Target, a bacterial triosephosphate isomerase sequence: MARRPLVMGNWKLNGSKAFTKELIEGLKAELANVNGCDVAIAPPVMYLAEAETALVGSKIVLGAQNVDVNVKGAFTGDISTEMLKDFGAKYIIIGHSERRTYHKESDEFIAKKFAALKKQV

Starting nanobody, numbered sequentially along the chain rather than by an antibody scheme: QVQLQESGGGLVQAGGSLRLSCAASGSILSDDMMGWYRQAPGKQREFVAISWGLLNVRAGSVKGRFTISRDNAKNTVYLQMNSLEPEDTAVYYCNVRSDYGEYWGQGTQVTVSA

Here is the predicted structure of the unmutated complex.
Amino acid sequence: MARRPLVMGNWKLNGSKAFTKELIEGLKAELANVNGCDVAIAPPVMYLAEAETALVGSKIVLGAQNVDVNVKGAFTGDISTEMLKDFGAKYIIIGHSERRTYHKESDEFIAKKFAALKKQV
Amino acid sequence: QVQLQESGGGLVQAGGSLRLSCAASGSILSDDMMGWYRQAPGKQREFVAISWGLLNVRAGSVKGRFTISRDNAKNTVYLQMNSLEPEDTAVYYCNVRSDYGEYWGQGTQVTVSA
């Protein structure tokens, strides 16, 4: 069976409550007759809860822009894979060029993020 | 670097039409979000229409009147604005969110007289 194309809308460091509402409402209205691809959006973490609620009943898939390597414990400020899955994220962007460039994420560090995802069976 | 060149703004009477264009120089992918925002005096900038992949999404306030389209061969996004109202008066900004950055145009003024 052929793999369906995925169209990912990455918000980058952008968003507001108003934008979240307007974009998702508009996207749901435009997808009524789309059958040729899967559609995902990746809002900033602050808007995941609102986006999850707004996407209920739609085929739009929720993604997250980043994840931390640590799964739990004494890592104040980190966001784990388990938290993102709890909020309905099916896709997590890992190794984005902006994170490699501005946060100096190495290939080794990015590999640790993948390993953290694999622990979540 | 990506540079954005907007054109097509101006003065129009209510009920009229305008077509805005935004040409991007540089490397832009078809799945990159390209679109239009606007800002009226004393108001916050607001989303108007965004295109990425095969998707075209419009804000509720412009649905049925504005149409976004995209020519990926020319790295250009268009906003066809019909049935213009005085409330559509604003500076319209082109925005691109690529894998390597986010870019804004300088803005083009649209003025709709009663």

The site on the target combined a largely nonpolar patch with polar loops. One helix presented Phe19, Leu23, Gly26 and Leu27, bordered by the acidic Glu22 and Glu30, and beside it lay the strand residues Val7, Gly9 and Val39. The polar portion included Lys12 and Asn14 in a loop and Ser97 in another helix.

The starting nanobody covered the nonpolar patch with framework Phe47 and with Ile50, Trp52, Leu55 and Val57 of CDR2. Met33 of CDR1 lay against the strand, while CDR3 made hydrogen bonds to the polar portion.

All structures and binding effects described here were computed, not observed. Each design was compared with its parent, the best design up to that point.

## Design 1: I50V

The CDR2 mutation I50V was predicted to impair binding. Ile50 had rested against the ring of target Phe19, whereas valine, one carbon shorter, only grazed target Leu23. The smaller side chain probably left part of the aromatic surface uncovered.

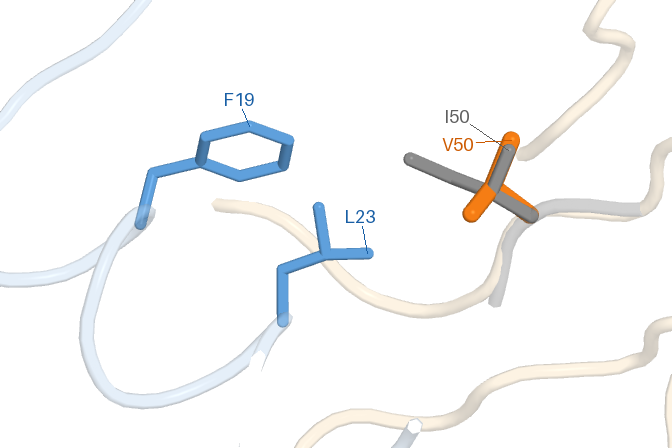
I50V beside target Phe19 and Leu23, with the old side chain gray, the new one orange and target residues blue. Each close-up shows one of several predicted models, with close polar atoms joined by dashes; some don't hold up in repeat predictions, and the text doesn't count them.

## Design 2: S98D

With S98D in CDR3, the nanobody scored far below the parent. Ser98 had made a backbone hydrogen bond to target Lys12, and the mutant could not be placed reliably. Aspartate might seem a natural partner for lysine, but a carboxylate is costly to strip of water and may have disturbed this close backbone approach.

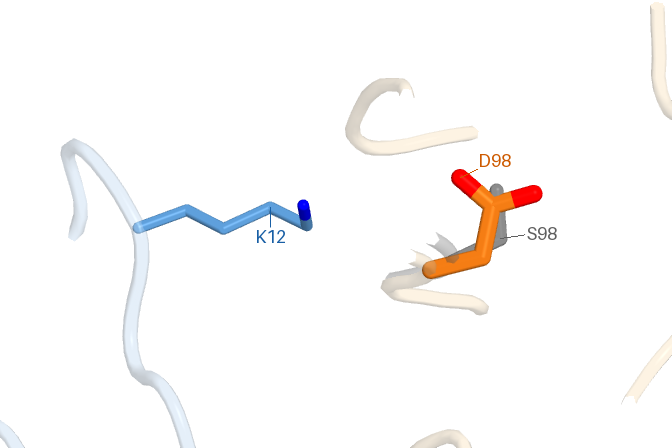
S98D near target Lys12, with the variant laid onto the earlier design's pose.

## Design 3: L54M and S98T

Together, L54M in CDR2 and S98T in CDR3 were predicted to improve binding. Leu54 had lacked a steady partner, but the longer, flexible methionine reached target Val34 and Cys37. Thr98 kept the backbone hydrogen bond to target Lys12.

Elsewhere, binder Asn56 gained a backbone hydrogen bond to target Glu30, binder Arg58 lost its salt bridge to that glutamate, and binder Trp52 left target Leu23. The added nonpolar contact was a plausible source of the gain, although neither mutation was tested alone. Both were carried forward.

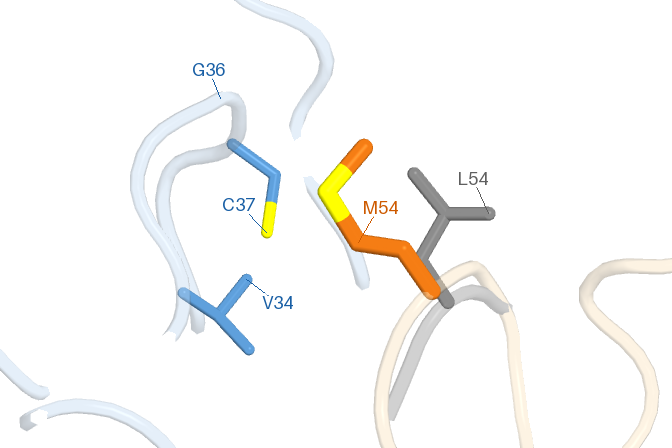
L54M with target Val34, Gly36 and Cys37.

## Design 4: I50L

The I50L design was predicted to bind more weakly. Leucine still met target Phe19, but binder Asn56 lost its backbone hydrogen bond to target Glu30. Moving the side-chain branch may have shifted CDR2, so that shape, as well as size, seemed to matter at position 50.

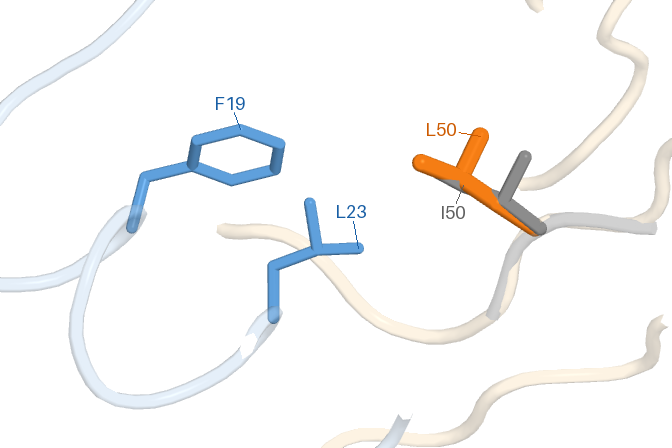
I50L with target Phe19 and Leu23.

## Design 5: G101F

G101F in CDR3 came out far behind in the prediction. Gly101 had only brushed target Lys12 and Glu98, and the phenylalanine design found no dependable binding position. A bulky ring may have fitted poorly among these charged residues, or the loop may have needed glycine's backbone freedom.

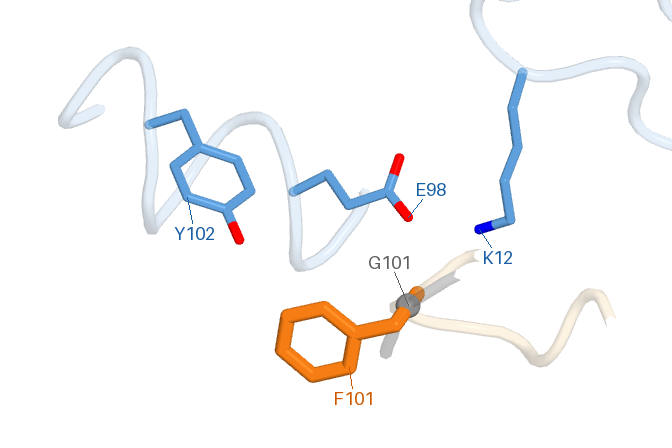
G101F with target Lys12, Glu98 and Tyr102.

## Design 6: I50L and R97Y

Combining I50L with R97Y in CDR3 was predicted to impair binding severely. Leu50 still touched target Phe19, and Tyr97 lay against target Lys12 and Asn14 as arginine had. Salt bridges appeared from binder Arg58 to target Glu30 and from binder Asp99 to target Lys12, while the backbone bond of binder Asn56 was lost.

I50L alone had cost less, which suggested that replacing the flexible, positive arginine with a neutral ring added a penalty. The contacts did not show why.

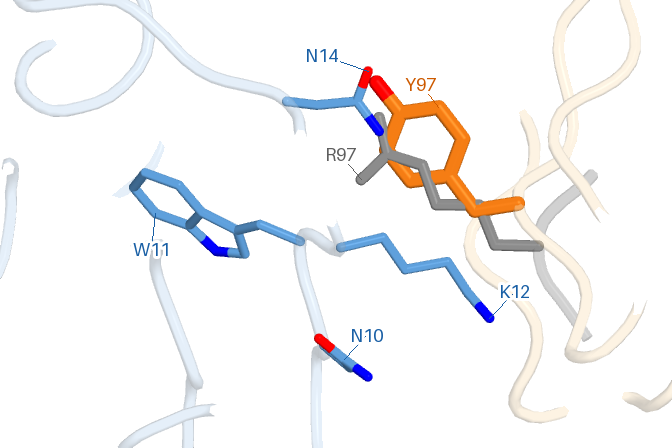
R97Y with target Asn10, Trp11, Lys12 and Asn14.

## Design 7: G53R

The CDR2 mutation G53R was predicted to make binding much weaker. Gly53 had sat just within reach of target Val7, and with arginine the complex became uncertain. A long, charged side chain probably found neither room nor a polar partner beside this nonpolar strand.

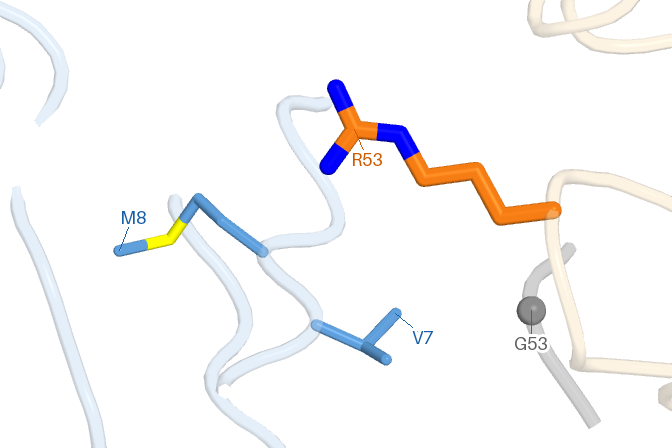
G53R with target Val7 and Met8.

## Design 8: N56I

N56I, also in CDR2, scored far below the parent. Asn56 had made a backbone hydrogen bond to target Glu30, and the isoleucine design yielded no trustworthy complex. Even a backbone bond can depend on the side chain: isoleucine branches close to the main chain and may have disfavored the required loop shape.

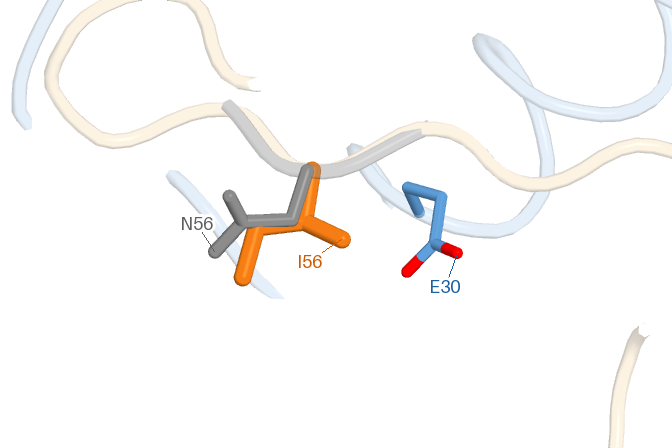
N56I with target Glu30.

## Design 9: R58K and Y100M

The design carrying R58K in CDR2 and Y100M in CDR3 came out ahead in the prediction. Arg58 had skimmed target Glu22 and Gly26, and lysine skimmed only Gly26. Tyr100 had leaned on target Ser97, whereas methionine made slight contact with Ser97 and Glu98.

These lighter contacts did not explain the gain, and credit could not be divided between the mutations. Both entered the new parent.

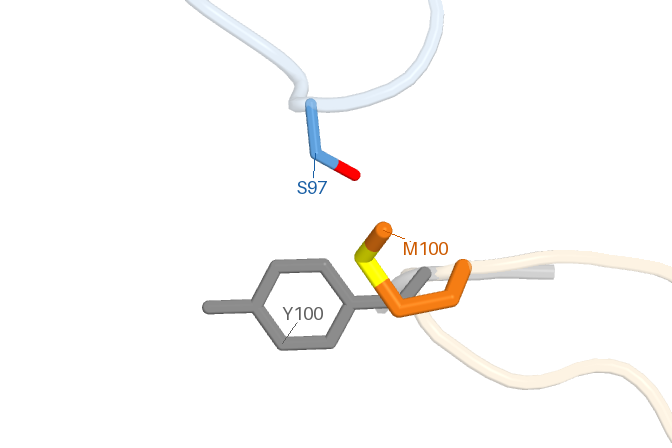
Y100M with target Ser97.

## Design 10: A59Y and E102H

A59Y in CDR2, paired with E102H in CDR3, was predicted to impair binding greatly. In the parent, Ala59 had just reached target Glu22 and binder Glu102 had hydrogen-bonded to target Asn14. The double mutant could not be positioned with confidence. Crowding by tyrosine, loss of the carboxylate, or both could have been responsible.

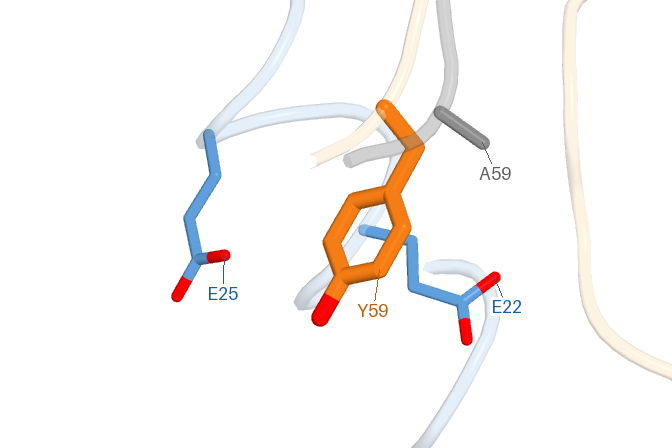
A59Y with target Glu22 and Glu25.

## Design 11: E102N

The E102N design was predicted to bind more weakly. Asparagine preserved the hydrogen bond to target Asn14. In addition, binder Tyr37 met target Phe19, and binder Arg97 bonded to the backbone of target Trp11. The contacts therefore gave no reason for the decline, though a shorter, neutral amide may have been a poorer hydrogen-bond acceptor than glutamate.

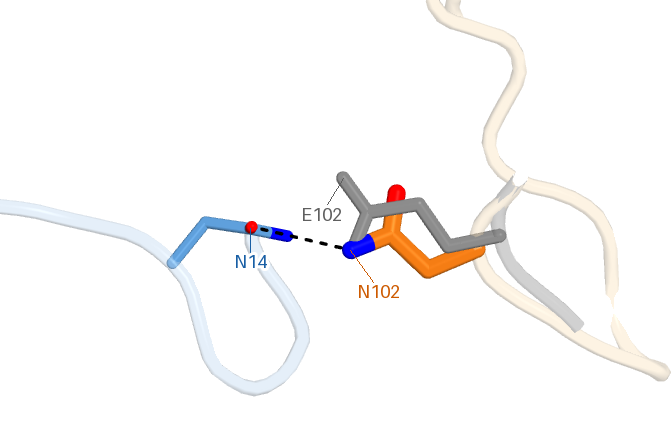
E102N with target Asn14.

## Design 12: N56G

N56G scored below the parent. Glycine retained the backbone hydrogen bond to target Glu30, but binder Met54 lost touch with target Gly36. New contacts joined binder Met33, Leu55 and Arg97 to target Asn10, Val34 and the Trp11 backbone, respectively. Glycine may have permitted the loop shape while making it more costly to hold in place.

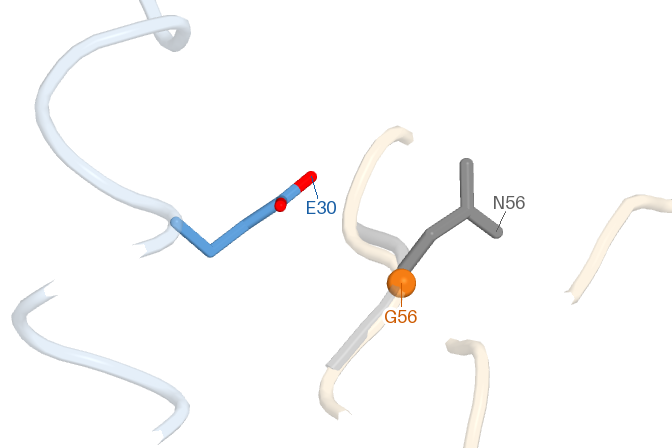
N56G with target Glu30.

## Design 13: L55Q and N56L

The adjacent mutations L55Q and N56L came out far behind in the prediction. Leu55 had nestled among target Val7, Leu27 and Val39, with Asn56 bonded through its backbone to target Glu30. No reliable arrangement emerged for the mutant. A polar amide was probably ill suited to that hydrophobic cluster, but leucine at position 56 could also have contributed.

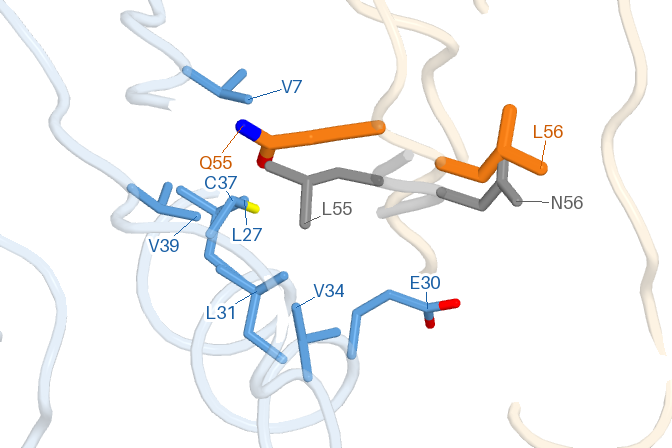
L55Q and N56L with target Val7, Leu27, Glu30, Leu31, Val34, Cys37 and Val39.

## Design 14: R97K

With R97K, the nanobody was predicted to bind more tightly. Arginine had lain against target Lys12 and Asn14, while lysine lay against Trp11 and Lys12. The mutation kept the positive charge on a slimmer side chain, which may have fitted better beside the tryptophan. This design became the parent.

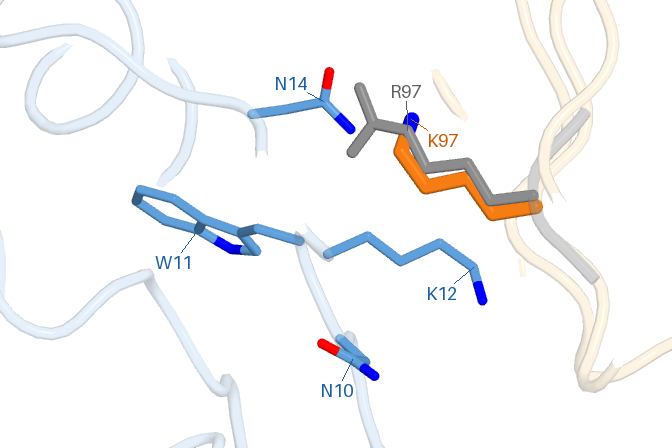
R97K with target Asn10, Trp11, Lys12 and Asn14.

## Design 15: N56H and T98S

N56H with T98S scored about level with the parent. His56 and Ser98 kept the backbone hydrogen bonds to target Glu30 and Lys12, respectively, although binder Leu55 lost contact with Glu30. Both positions appeared to tolerate these polar alternatives, unless opposing effects canceled. The parent was retained.

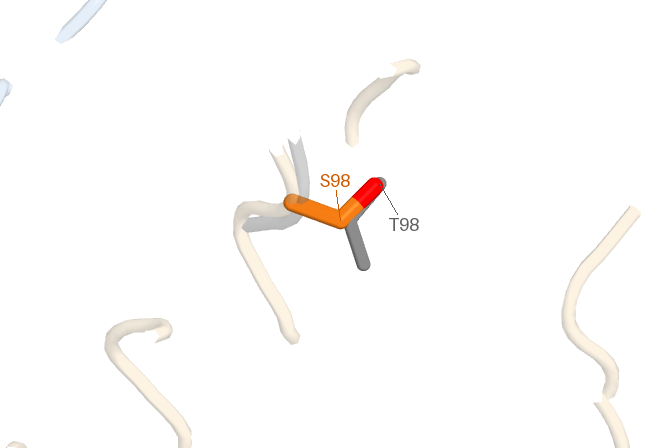
T98S, with no target residue close enough to be drawn.

## Design 16: V57M

The CDR2 mutation V57M was predicted to impair binding sharply. Valine had fitted against target Gly26, Leu27 and Glu30, and methionine left the binding position unresolved. A glycine in a helix lets a partner approach closely, so there was probably too little room for the longer side chain.

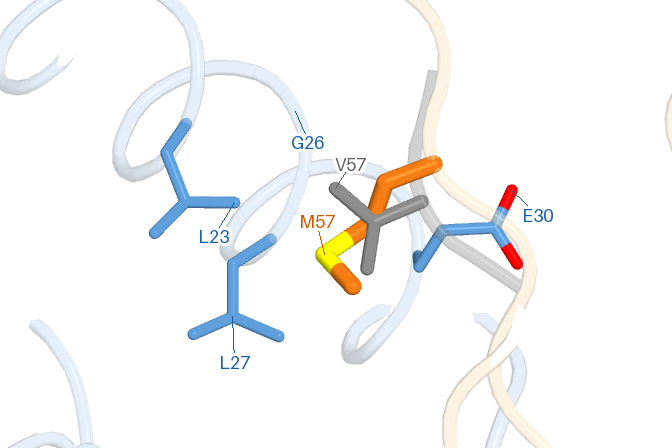
V57M with target Leu23, Gly26, Leu27 and Glu30.

## Design 17: V57A

V57A came out behind in the prediction. Alanine kept valine's contacts with target Gly26 and Leu27 but no longer reached Glu30. At that glutamate, binder Lys58 gained a salt bridge, Asn56 exchanged its backbone bond for simple contact, and Leu55 withdrew. Binder Leu55 also gained target Val34, while binder Met54 lost target Gly36. Alanine apparently underfilled the space, allowing CDR2 to settle less favorably.

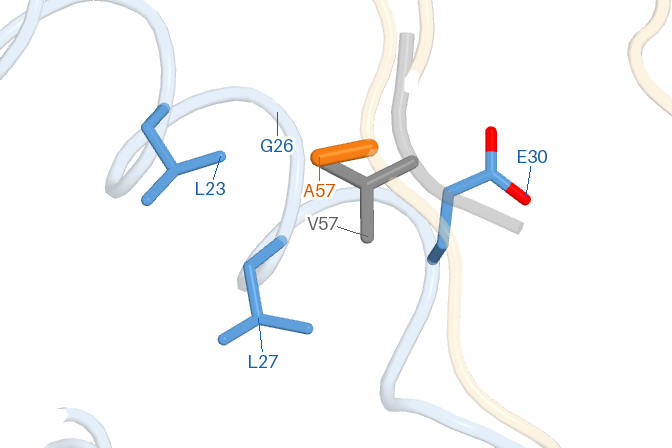
V57A with target Leu23, Gly26, Leu27 and Glu30.

## Design 18: K97Q

The K97Q design was predicted to bind far more weakly. Glutamine gave up lysine's contacts with target Trp11 and Lys12 and only grazed Asn10 and Asn14. Farther away, binder Met33, Ile50 and Leu55 lost target Gly9, Phe19 and Val39, respectively. Binder Trp52 gained target Met8, and Leu55 gained Val34 and Cys37.

Together with the tyrosine result, this suggested that a long, positively charged side chain at position 97 helped to seat the whole interface.

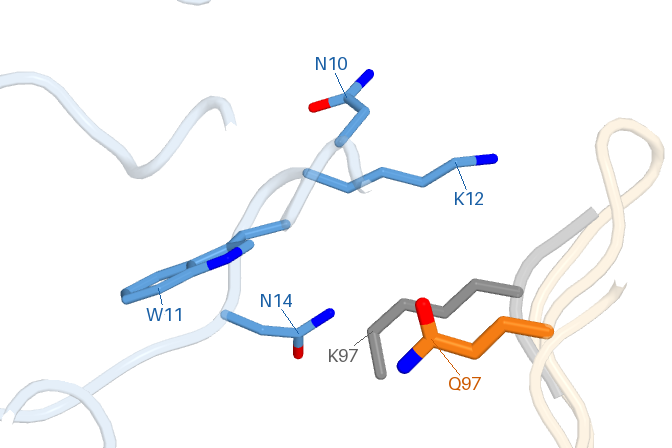
K97Q with target Asn10, Trp11, Lys12 and Asn14.

## Design 19: M100Q

M100Q was predicted to leave binding essentially unchanged. Glutamine, like methionine, made only glancing contact with target Ser97 and Glu98, which suggested that polarity mattered little at this edge. The parent kept its methionine.

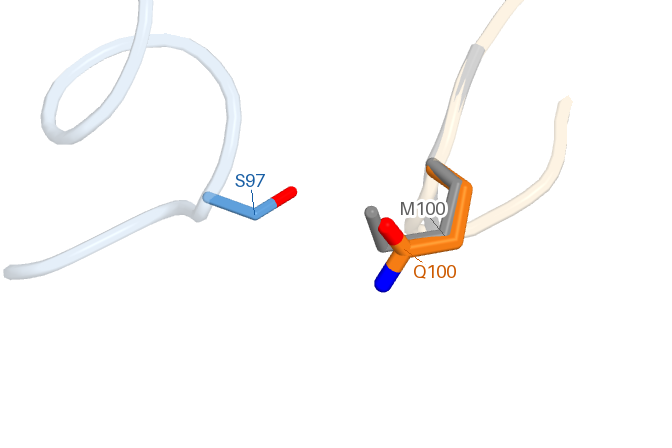
M100Q with target Ser97.

## The final design and the site's preferences

The best design overall was design 14, carrying L54M, R58K, R97K, S98T and Y100M. It scored far above the starting nanobody, and its interface was predicted with confidence.

Final sequence: QVQLQESGGGLVQAGGSLRLSCAASGSILSDDMMGWYRQAPGKQREFVAISWGMLNVKAGSVKGRFTISRDNAKNTVYLQMNSLEPEDTAVYYCNVKTDMGEYWGQGTQVTVSA

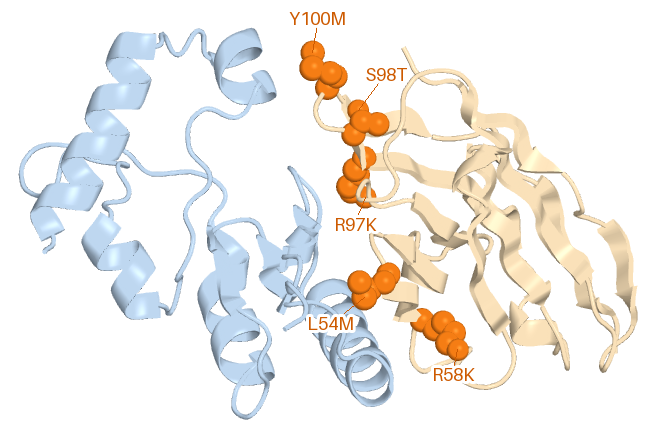
The whole final complex, with the target pale blue, the binder pale orange and the side chains that differ from the start as orange spheres.

The predictions favored a closely fitted hydrophobic surface built around CDR2. Binder Ile50 suited target Phe19 better than valine or leucine, and binder Val57 suited the helix at Gly26 better than a larger or smaller residue. Binder Leu55 occupied the cluster of target Val7, Leu27 and Val39, and Met54 extended coverage to the target loop from Val34 to Cys37. Binder Met33, Phe47 and Trp52 also carried the interface but were never varied.

At the polar margins, the predictions favored lysine at binder position 97 and glutamate at 102. Backbone hydrogen bonds linked binder positions 56, 60, 98 and 99 to target Glu30, Glu22, Lys12 and Ser97. Asparagine or possibly histidine served at 56, a small hydroxyl side chain at 98, and either methionine or glutamine at 100.

The changes to avoid, by these predictions, were bulky replacements for binder Gly53 and Gly101, isoleucine or glycine at 56, a neutral residue at 97, aspartate at 98 and probably a polar residue at 55. New salt bridges appeared in designs that fell behind, so the modelled site seemed to reward close fit and preserved loop shape more than added charge pairs.